The target was a protein of the RNA ligase/cyclic nucleotide phosphodiesterase family from Magnoliopsida.

Target sequence: MAQGQGAMTTPSPTPATNPPQAEVPPAAVGRQQQGYAVELYFDPALENQVLKAWNVLARRQISTQLIEMAARPHLTLLSVPTLDPLRLHAALRSLAARLDPLPLTLSSVGAFPSSSSSSSSSDAGVLFLAPTPSAALLHLHSQLCEALRKEGVEAPEEFRPDSWVPHCSVAQDVPRSRIADAFCILRDLKLPVSGYVMDIGLVEFSPVQEIFSFPLGSGSEA

Starting minibinder sequence: MRRLTTVERLKRYVQFVIDANDPGDPLNNQTDEEREYVVSLYRRAIEKILESGTDGKYREIFE

Structure prediction before any mutation:
Amino acid sequence: MAQGQGAMTTPSPTPATNPPQAEVPPAAVGRQQQGYAVELYFDPALENQVLKAWNVLARRQISTQLIEMAARPHLTLLSVPTLDPLRLHAALRSLAARLDPLPLTLSSVGAFPSSSSSSSSSDAGVLFLAPTPSAALLHLHSQLCEALRKEGVEAPEEFRPDSWVPHCSVAQDVPRSRIADAFCILRDLKLPVSGYVMDIGLVEFSPVQEIFSFPLGSGSEA
Amino acid sequence: MRRLTTVERLKRYVQFVIDANDPGDPLNNQTDEEREYVVSLYRRAIEKILESGTDGKYREIFE
Repeated sequence: MAQGQGAMTTPSPTPATNPPQAEVPPAAVGRQQQGYAVELYFDPALENQVLKAWNVLARRQISTQLIEMAARPHLTLLSVPTLDPLRLHAALRSLAARLDPLPLTLSSVGAFPSSSSSSSSSDAGVLFLAPTPSAALLHLHSQLCEALRKEGVEAPEEFRPDSWVPHCSVAQDVPRSRIADAFCILRDLKLPVSGYVMDIGLVEFSPVQEIFSFPLGSGSEA
Repeated sequence: MRRLTTVERLKRYVQFVIDANDPGDPLNNQTDEEREYVVSLYRRAIEKILESGTDGKYREIFE
């Protein structure tokens, strides 16, 4: 249920100011327009490498949403349409304290299919840089899913441990006619690039707002 | 809670504007129009951060 939608507009030519909140068809994984997400964040050098992808795609006018929403480069561990942030604060703090900064390599370019029910020329496609799915990364994600399950938050099907495709989004709502160009541009970014995951956070969308975040590692737990 | 997001987000986005306008960066070797377009996107993002930052609804709850 729920919703993040590539916001198909109503049939009238309304301004693209307010995405309709109505029902959302099964959305492609990686599109985040409504609800909440738990995200991992990178060291500054790796963050900068992701921003280069955002900048080049924006300059070519292929995808600008991630900049316009004032987002932060990230990996999405889980996205849900509803949750109560107060219930997750202690769980995420505790999880972060038990983890360490995680080596991460963004090693390839991927795409999630868009919904076939797009109305205009927009093909709502999502492109991403894919991390090497190390055992440590997959285990961290599984630990998050278990921590959330204990708080009554069930991972949607596409974010369950045996279904999650690790991804760092670099484009949303890519027009069908631009997808091949976008891939060629992203291939020129000289992957792989490596760094560390340093923080875990919870955000709300529309607008993007970080609710809280915690550094990974020996946070004092007292 | 560690997060002080408004100042850190502003610092990041100001640096993004600087980097998008740096003529030494190969990604900025395009036309002046293309560079200004990307800079304008970041200026709008900075405005959103300023509008939401000091009065973010979660600061009062989680501080």

All structures and effects described here were computed with a structure prediction model rather than measured, and real binding may differ.

The first variant carried R44->L, in the binder's second helix, where the arginine had no steady contact with the target. Predicted affinity decreased, and the starting sequence remained the working design. The leucine made no lasting contact either, so the interface offered no explanation, although a charged side chain may simply suit an exposed position better than a hydrophobic one.

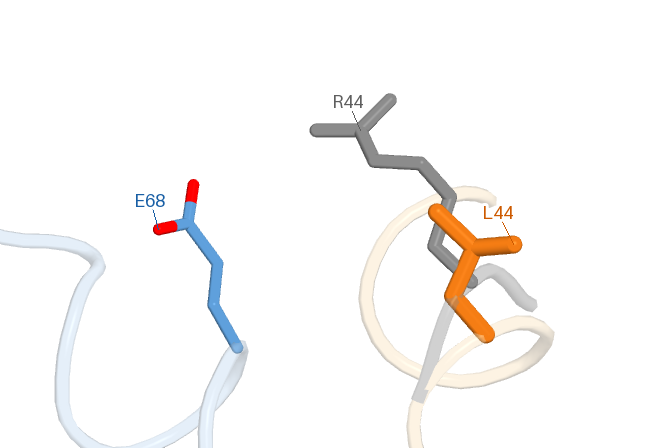
R44->L near target E68, with the old side chain in gray, the new one in orange and the target's residues in blue. Throughout, dashed lines are the polar contacts of just the one model drawn; the discussion ignores those that don't recur across predictions.

The next mutation, A45->F, replaced a small residue of the same helix that rested against target A70. It was strongly disfavored by the calculation and was dropped. The model could no longer place the binder with confidence. An alanine lying directly against the target probably left too little room for an aromatic ring.

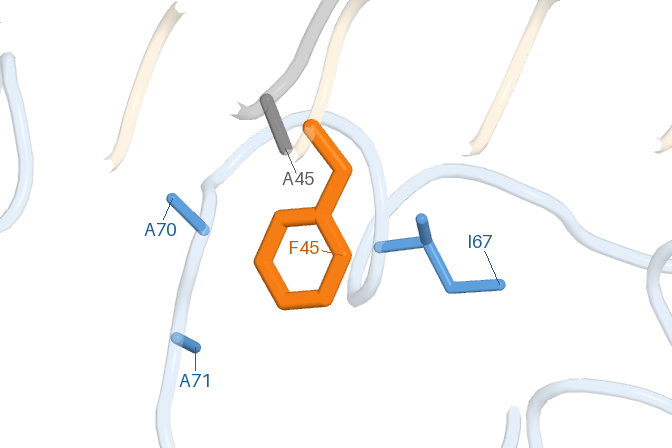
A45->F with target I67, A70 and A71.

R3->E reversed a charge in the binder's N-terminal loop, where the arginine formed a salt bridge with target E210. This variant was a poorer predicted binder and was set aside. The glutamate found no stable partner, and a new contact between binder S52 and target Q209 did not compensate. The acidic E210 seemed to prefer a positive neighbor.

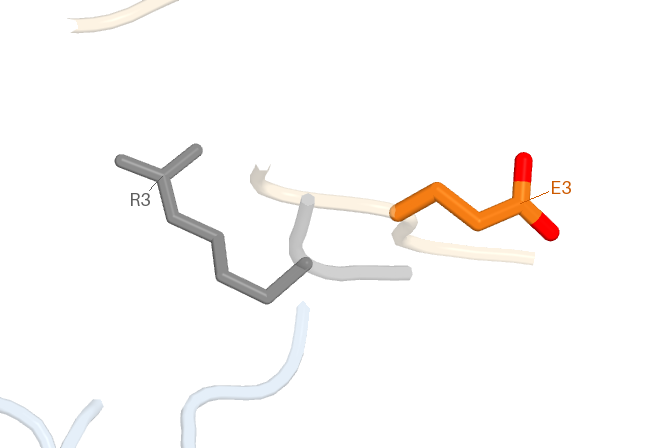
R3->E, with the old binder laid onto the new pose and no target residue close enough to be drawn.

In the third helix, I61->V shortened a side chain that only grazed target L86. Predicted affinity fell, so the isoleucine stayed. The valine actually sat more closely against L86, which left the decrease unexplained by the contacts.

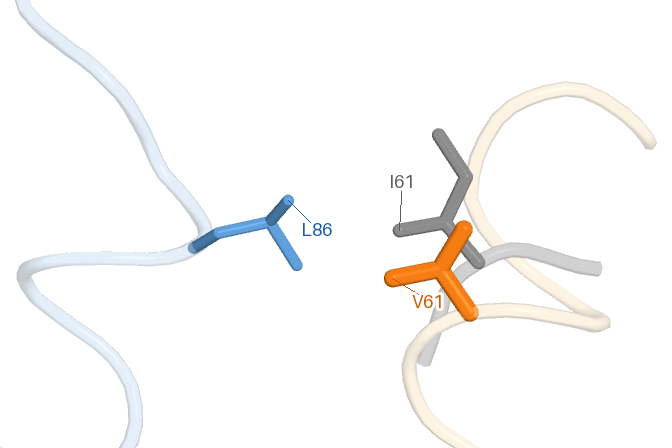
I61->V with target L86.

L41->F enlarged a second-helix residue that lay against target T64 and E68. Predicted affinity was essentially unchanged, and the mutation was not kept. The ring retained both neighbors and also reached target A58 and I67, while the pose shifted. Binder Y13 met target I67 and binder D25 formed a salt bridge with target R59, but binder Q30, Y37 and V38 lost their contacts with target R59, T64 and A58, respectively. Gains and losses appeared to cancel.

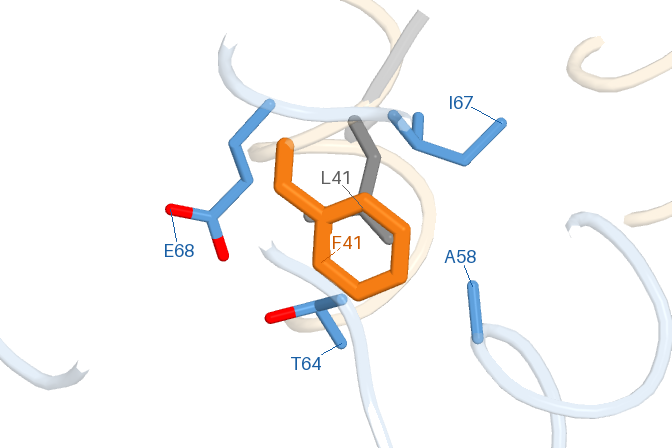
L41->F with target A58, T64, I67 and E68.

M1->V altered the binder's first residue, which had no persistent contact with the target. The calculation favored this variant, and it became the working design. The valine also stayed clear of the target. Elsewhere, binder R3 settled against target P215 and binder N29 formed a hydrogen bond with target R59, while binder R9 lost its hydrogen bond to the backbone of target A70. Any benefit was presumably indirect.

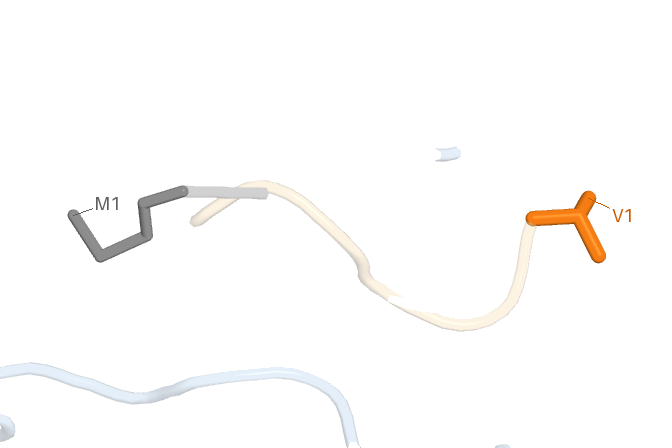
M1->V, with the old binder laid onto the new pose and no target residue near enough to be shown.

With V1 in place, R2->Y changed the adjacent loop residue, which likewise had no steady partner. The calculation was indifferent to it, and the arginine was retained. The tyrosine merely brushed target E210, F212 and S213, and binder R3 left target P215. Such glancing contact probably buried too little of the ring to matter.

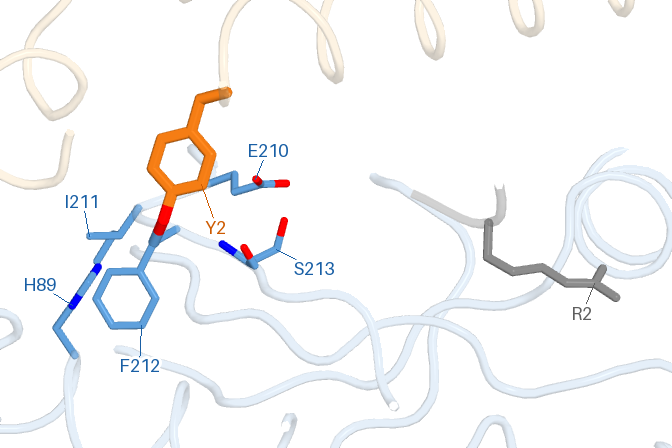
R2->Y with target H89, E210, I211, F212 and S213, the old binder laid onto the new pose.

Y37->N and L41->N together put small polar side chains on the second helix, where the tyrosine had touched target Q61 and T64, and the leucine target T64 and E68. The variant was a comparable predicted binder and was not adopted. In a shifted pose, binder N37 hydrogen-bonded to Q61 and binder N41 stayed against E68. Binder R9 regained the backbone of target A70 and binder R12 formed a hydrogen bond with target N48, whereas binder N29 lost its bond to target R59. On this largely polar patch, hydrogen bonding could apparently stand in for some hydrophobic contact.

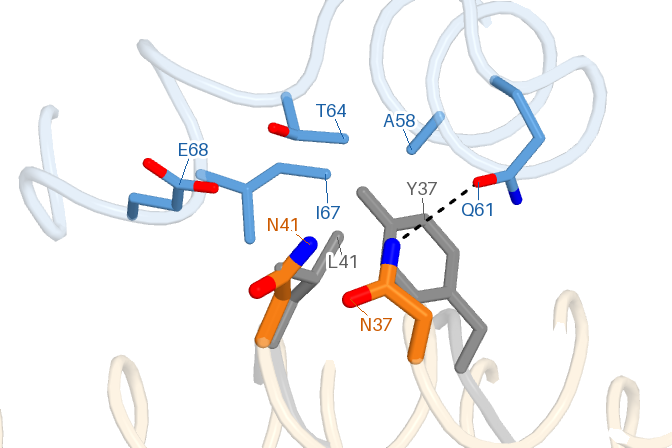
Y37->N and L41->N with target A58, Q61, T64, I67 and E68.

L41->F was then combined with its helix neighbor Y42->I. The leucine had lain against target T64 and E68, while the tyrosine had hydrogen-bonded to target N55 and leaned on both N55 and I67. Predicted affinity decreased sharply, and the pair was discarded. Binder F41 kept the leucine's partners, but binder I42 scarcely reached N55 or I67. The pose shifted, giving binder R12 a salt bridge with target E47 but also placing it near the like charge of target R72. Because L41->F alone had been neutral, albeit before M1->V, the likelier cause was the loss of the tyrosine, whose reach and hydroxyl isoleucine lacks.

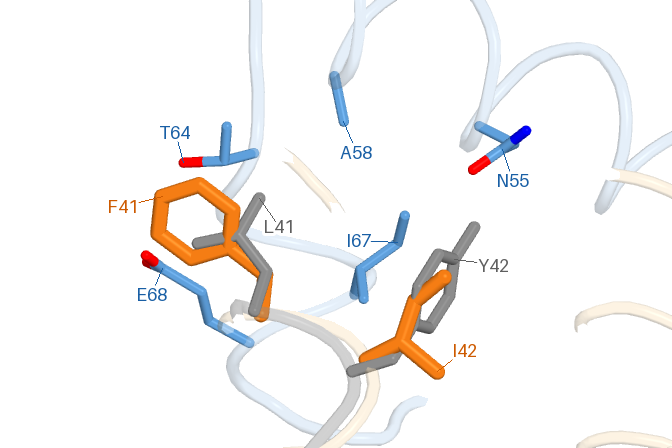
L41->F and Y42->I with target N55, A58, T64, I67 and E68.

In the first helix, R9->D was paired with Y13->M. The arginine had lain against target R72 despite their shared charge, and the tyrosine against target L51. The result was a much poorer predicted binder, and neither mutation was carried forward. Both new residues lacked steady contacts, and binder R3 and R12 lost touch with target P215 and P44, respectively. Aspartate might have been expected to complement R72, but it may have been too short to reach. The effects of the two mutations could not be separated.

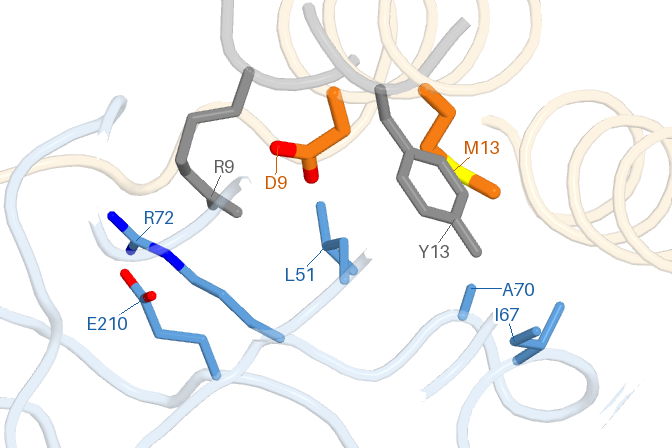
R9->D and Y13->M with target L51, I67, A70, R72 and E210.

Another variant joined Y13->N, again replacing the tyrosine beside target L51, with E60->K, at a third-helix position without steady target contact. Predicted affinity increased greatly, and this became the working design. The asparagine kept the contact with L51, while the lysine engaged nothing. The pose shifted so that binder R3 formed a salt bridge with target E210 and binder R9 hydrogen-bonded to the backbone of target A70 and A71. Binder R3, R12 and F16 gave up contacts with target P215, P44 and N55, respectively. A compact residue at position 13 may have let the first helix seat better, and the lysine may have improved the overall charge balance, but neither was tested alone.

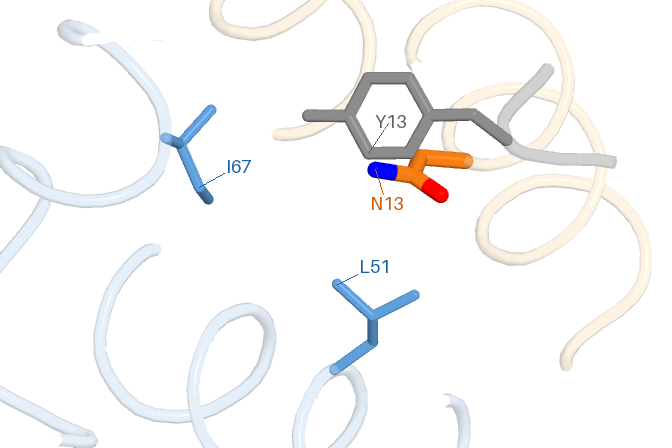
Y13->N with target L51 and I67.

On this background, F16->L reduced a first-helix side chain that touched target N48, L51 and K52, and T54->S trimmed a loop residue at the fringe of target Q209. The calculation neither favored nor disfavored the pair, which was not retained. The leucine held N48 and L51 but not K52, and the serine remained marginal to Q209. Binder V38 gained target A58 as binder Y37 left target R59. An aliphatic residue thus seemed able to cover L51 about as well as the ring.

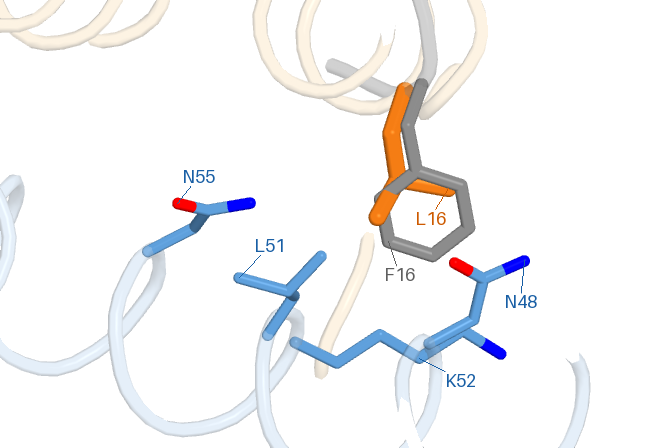
F16->L with target N48, L51, K52 and N55.

N29->Y changed a binder loop residue in faint contact with target R59, and the accompanying Y37->R replaced the second-helix tyrosine that rested on target R59 and Q61. Predicted affinity held steady, leaving the working design as it was. Binder Y29 hydrogen-bonded to R59 through its own backbone, while binder R37 bonded to the backbone of R59 and stayed against Q61. Binder V38 gained target A58, but binder L41 lost target I67. Position 37 again appeared to accept a polar side chain.

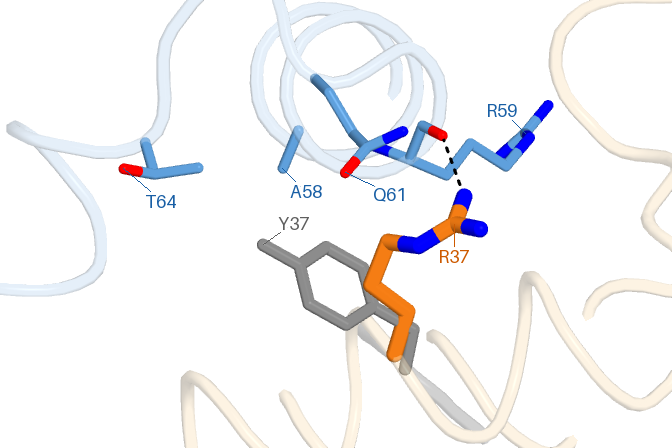
Y37->R with target A58, R59, Q61 and T64.

K57->H replaced a third-helix lysine that formed a salt bridge with target E204 and touched target Q209. The variant was a similar predicted binder, and the lysine was kept. The histidine made no steady contact, although binder Y37 picked up target A58. The salt bridge probably contributed little, as is common for ion pairs exposed to water.

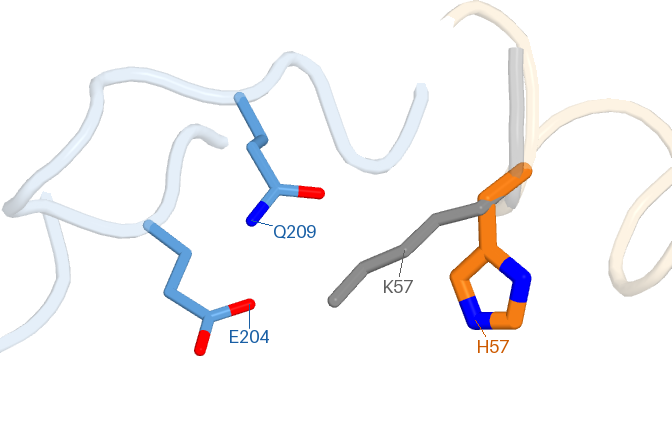
K57->H with target E204 and Q209.

F62->Y added a hydroxyl to the third-helix ring that nestled among target P85, L86, H89, I211 and F212. Predicted affinity showed no clear change, and the mutation was not taken up. The tyrosine kept H89, I211 and F212 but lost P85 and L86. This mostly hydrophobic site seemed to tolerate the hydroxyl without rewarding it.

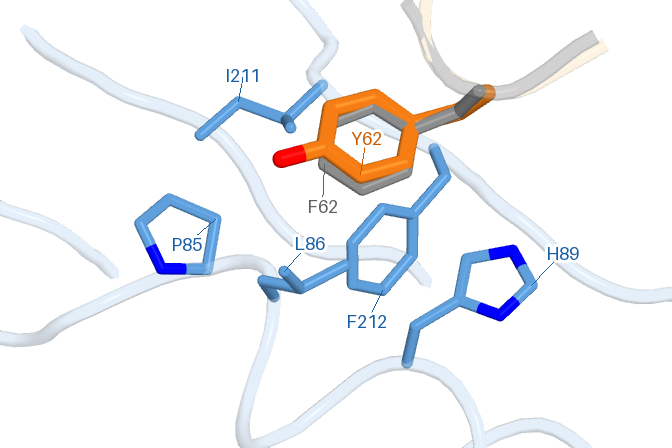
F62->Y with target P85, L86, H89, I211 and F212.

The best design overall therefore carried M1->V, Y13->N and E60->K. It was a far better predicted binder than the starting sequence, and its interface was modelled with confidence.

Final sequence: VRRLTTVERLKRNVQFVIDANDPGDPLNNQTDEEREYVVSLYRRAIEKILESGTDGKYRKIFE

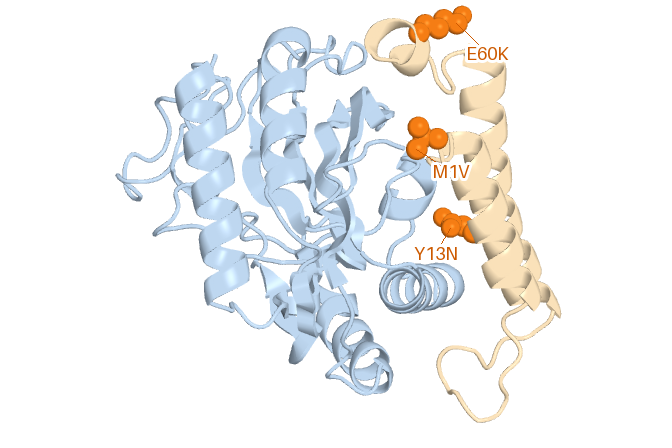
The final complex, with the target in pale blue, the binder in pale orange and the side chains that differ from the start as orange spheres.

Taken together, the predictions favored a binder that covered the target's helical face from N48 to I67 and also reached the strands around E210. On the helical face, they favored tyrosine at binder position 42 against target N55 and I67, and a hydrophobic residue at 16 over target L51. Asparagine at 13 was favored in the company of lysine at 60, in a pose where binder R9 bonded to the backbone of target A70 and A71. Valine was preferred to methionine at position 1, for no evident structural reason. At the strands, the models favored arginine at 3 opposite target E210 and accepted either phenylalanine or tyrosine at 62 against target H89, I211 and F212. Binder L27, against target K52, V56, D188 and L189, and binder Y58, against target E204 and I211, also supported the modelled interface but were never varied. Positions 37, 41 and 57 tolerated quite different side chains. The predictions argued against a bulky residue at 45, an acidic one at 3, leucine at 44 and valine at 61, and most likely against a short aliphatic residue at 42. They also disfavored the combination of aspartate at 9 and methionine at 13, which left both positions out of touch with the target.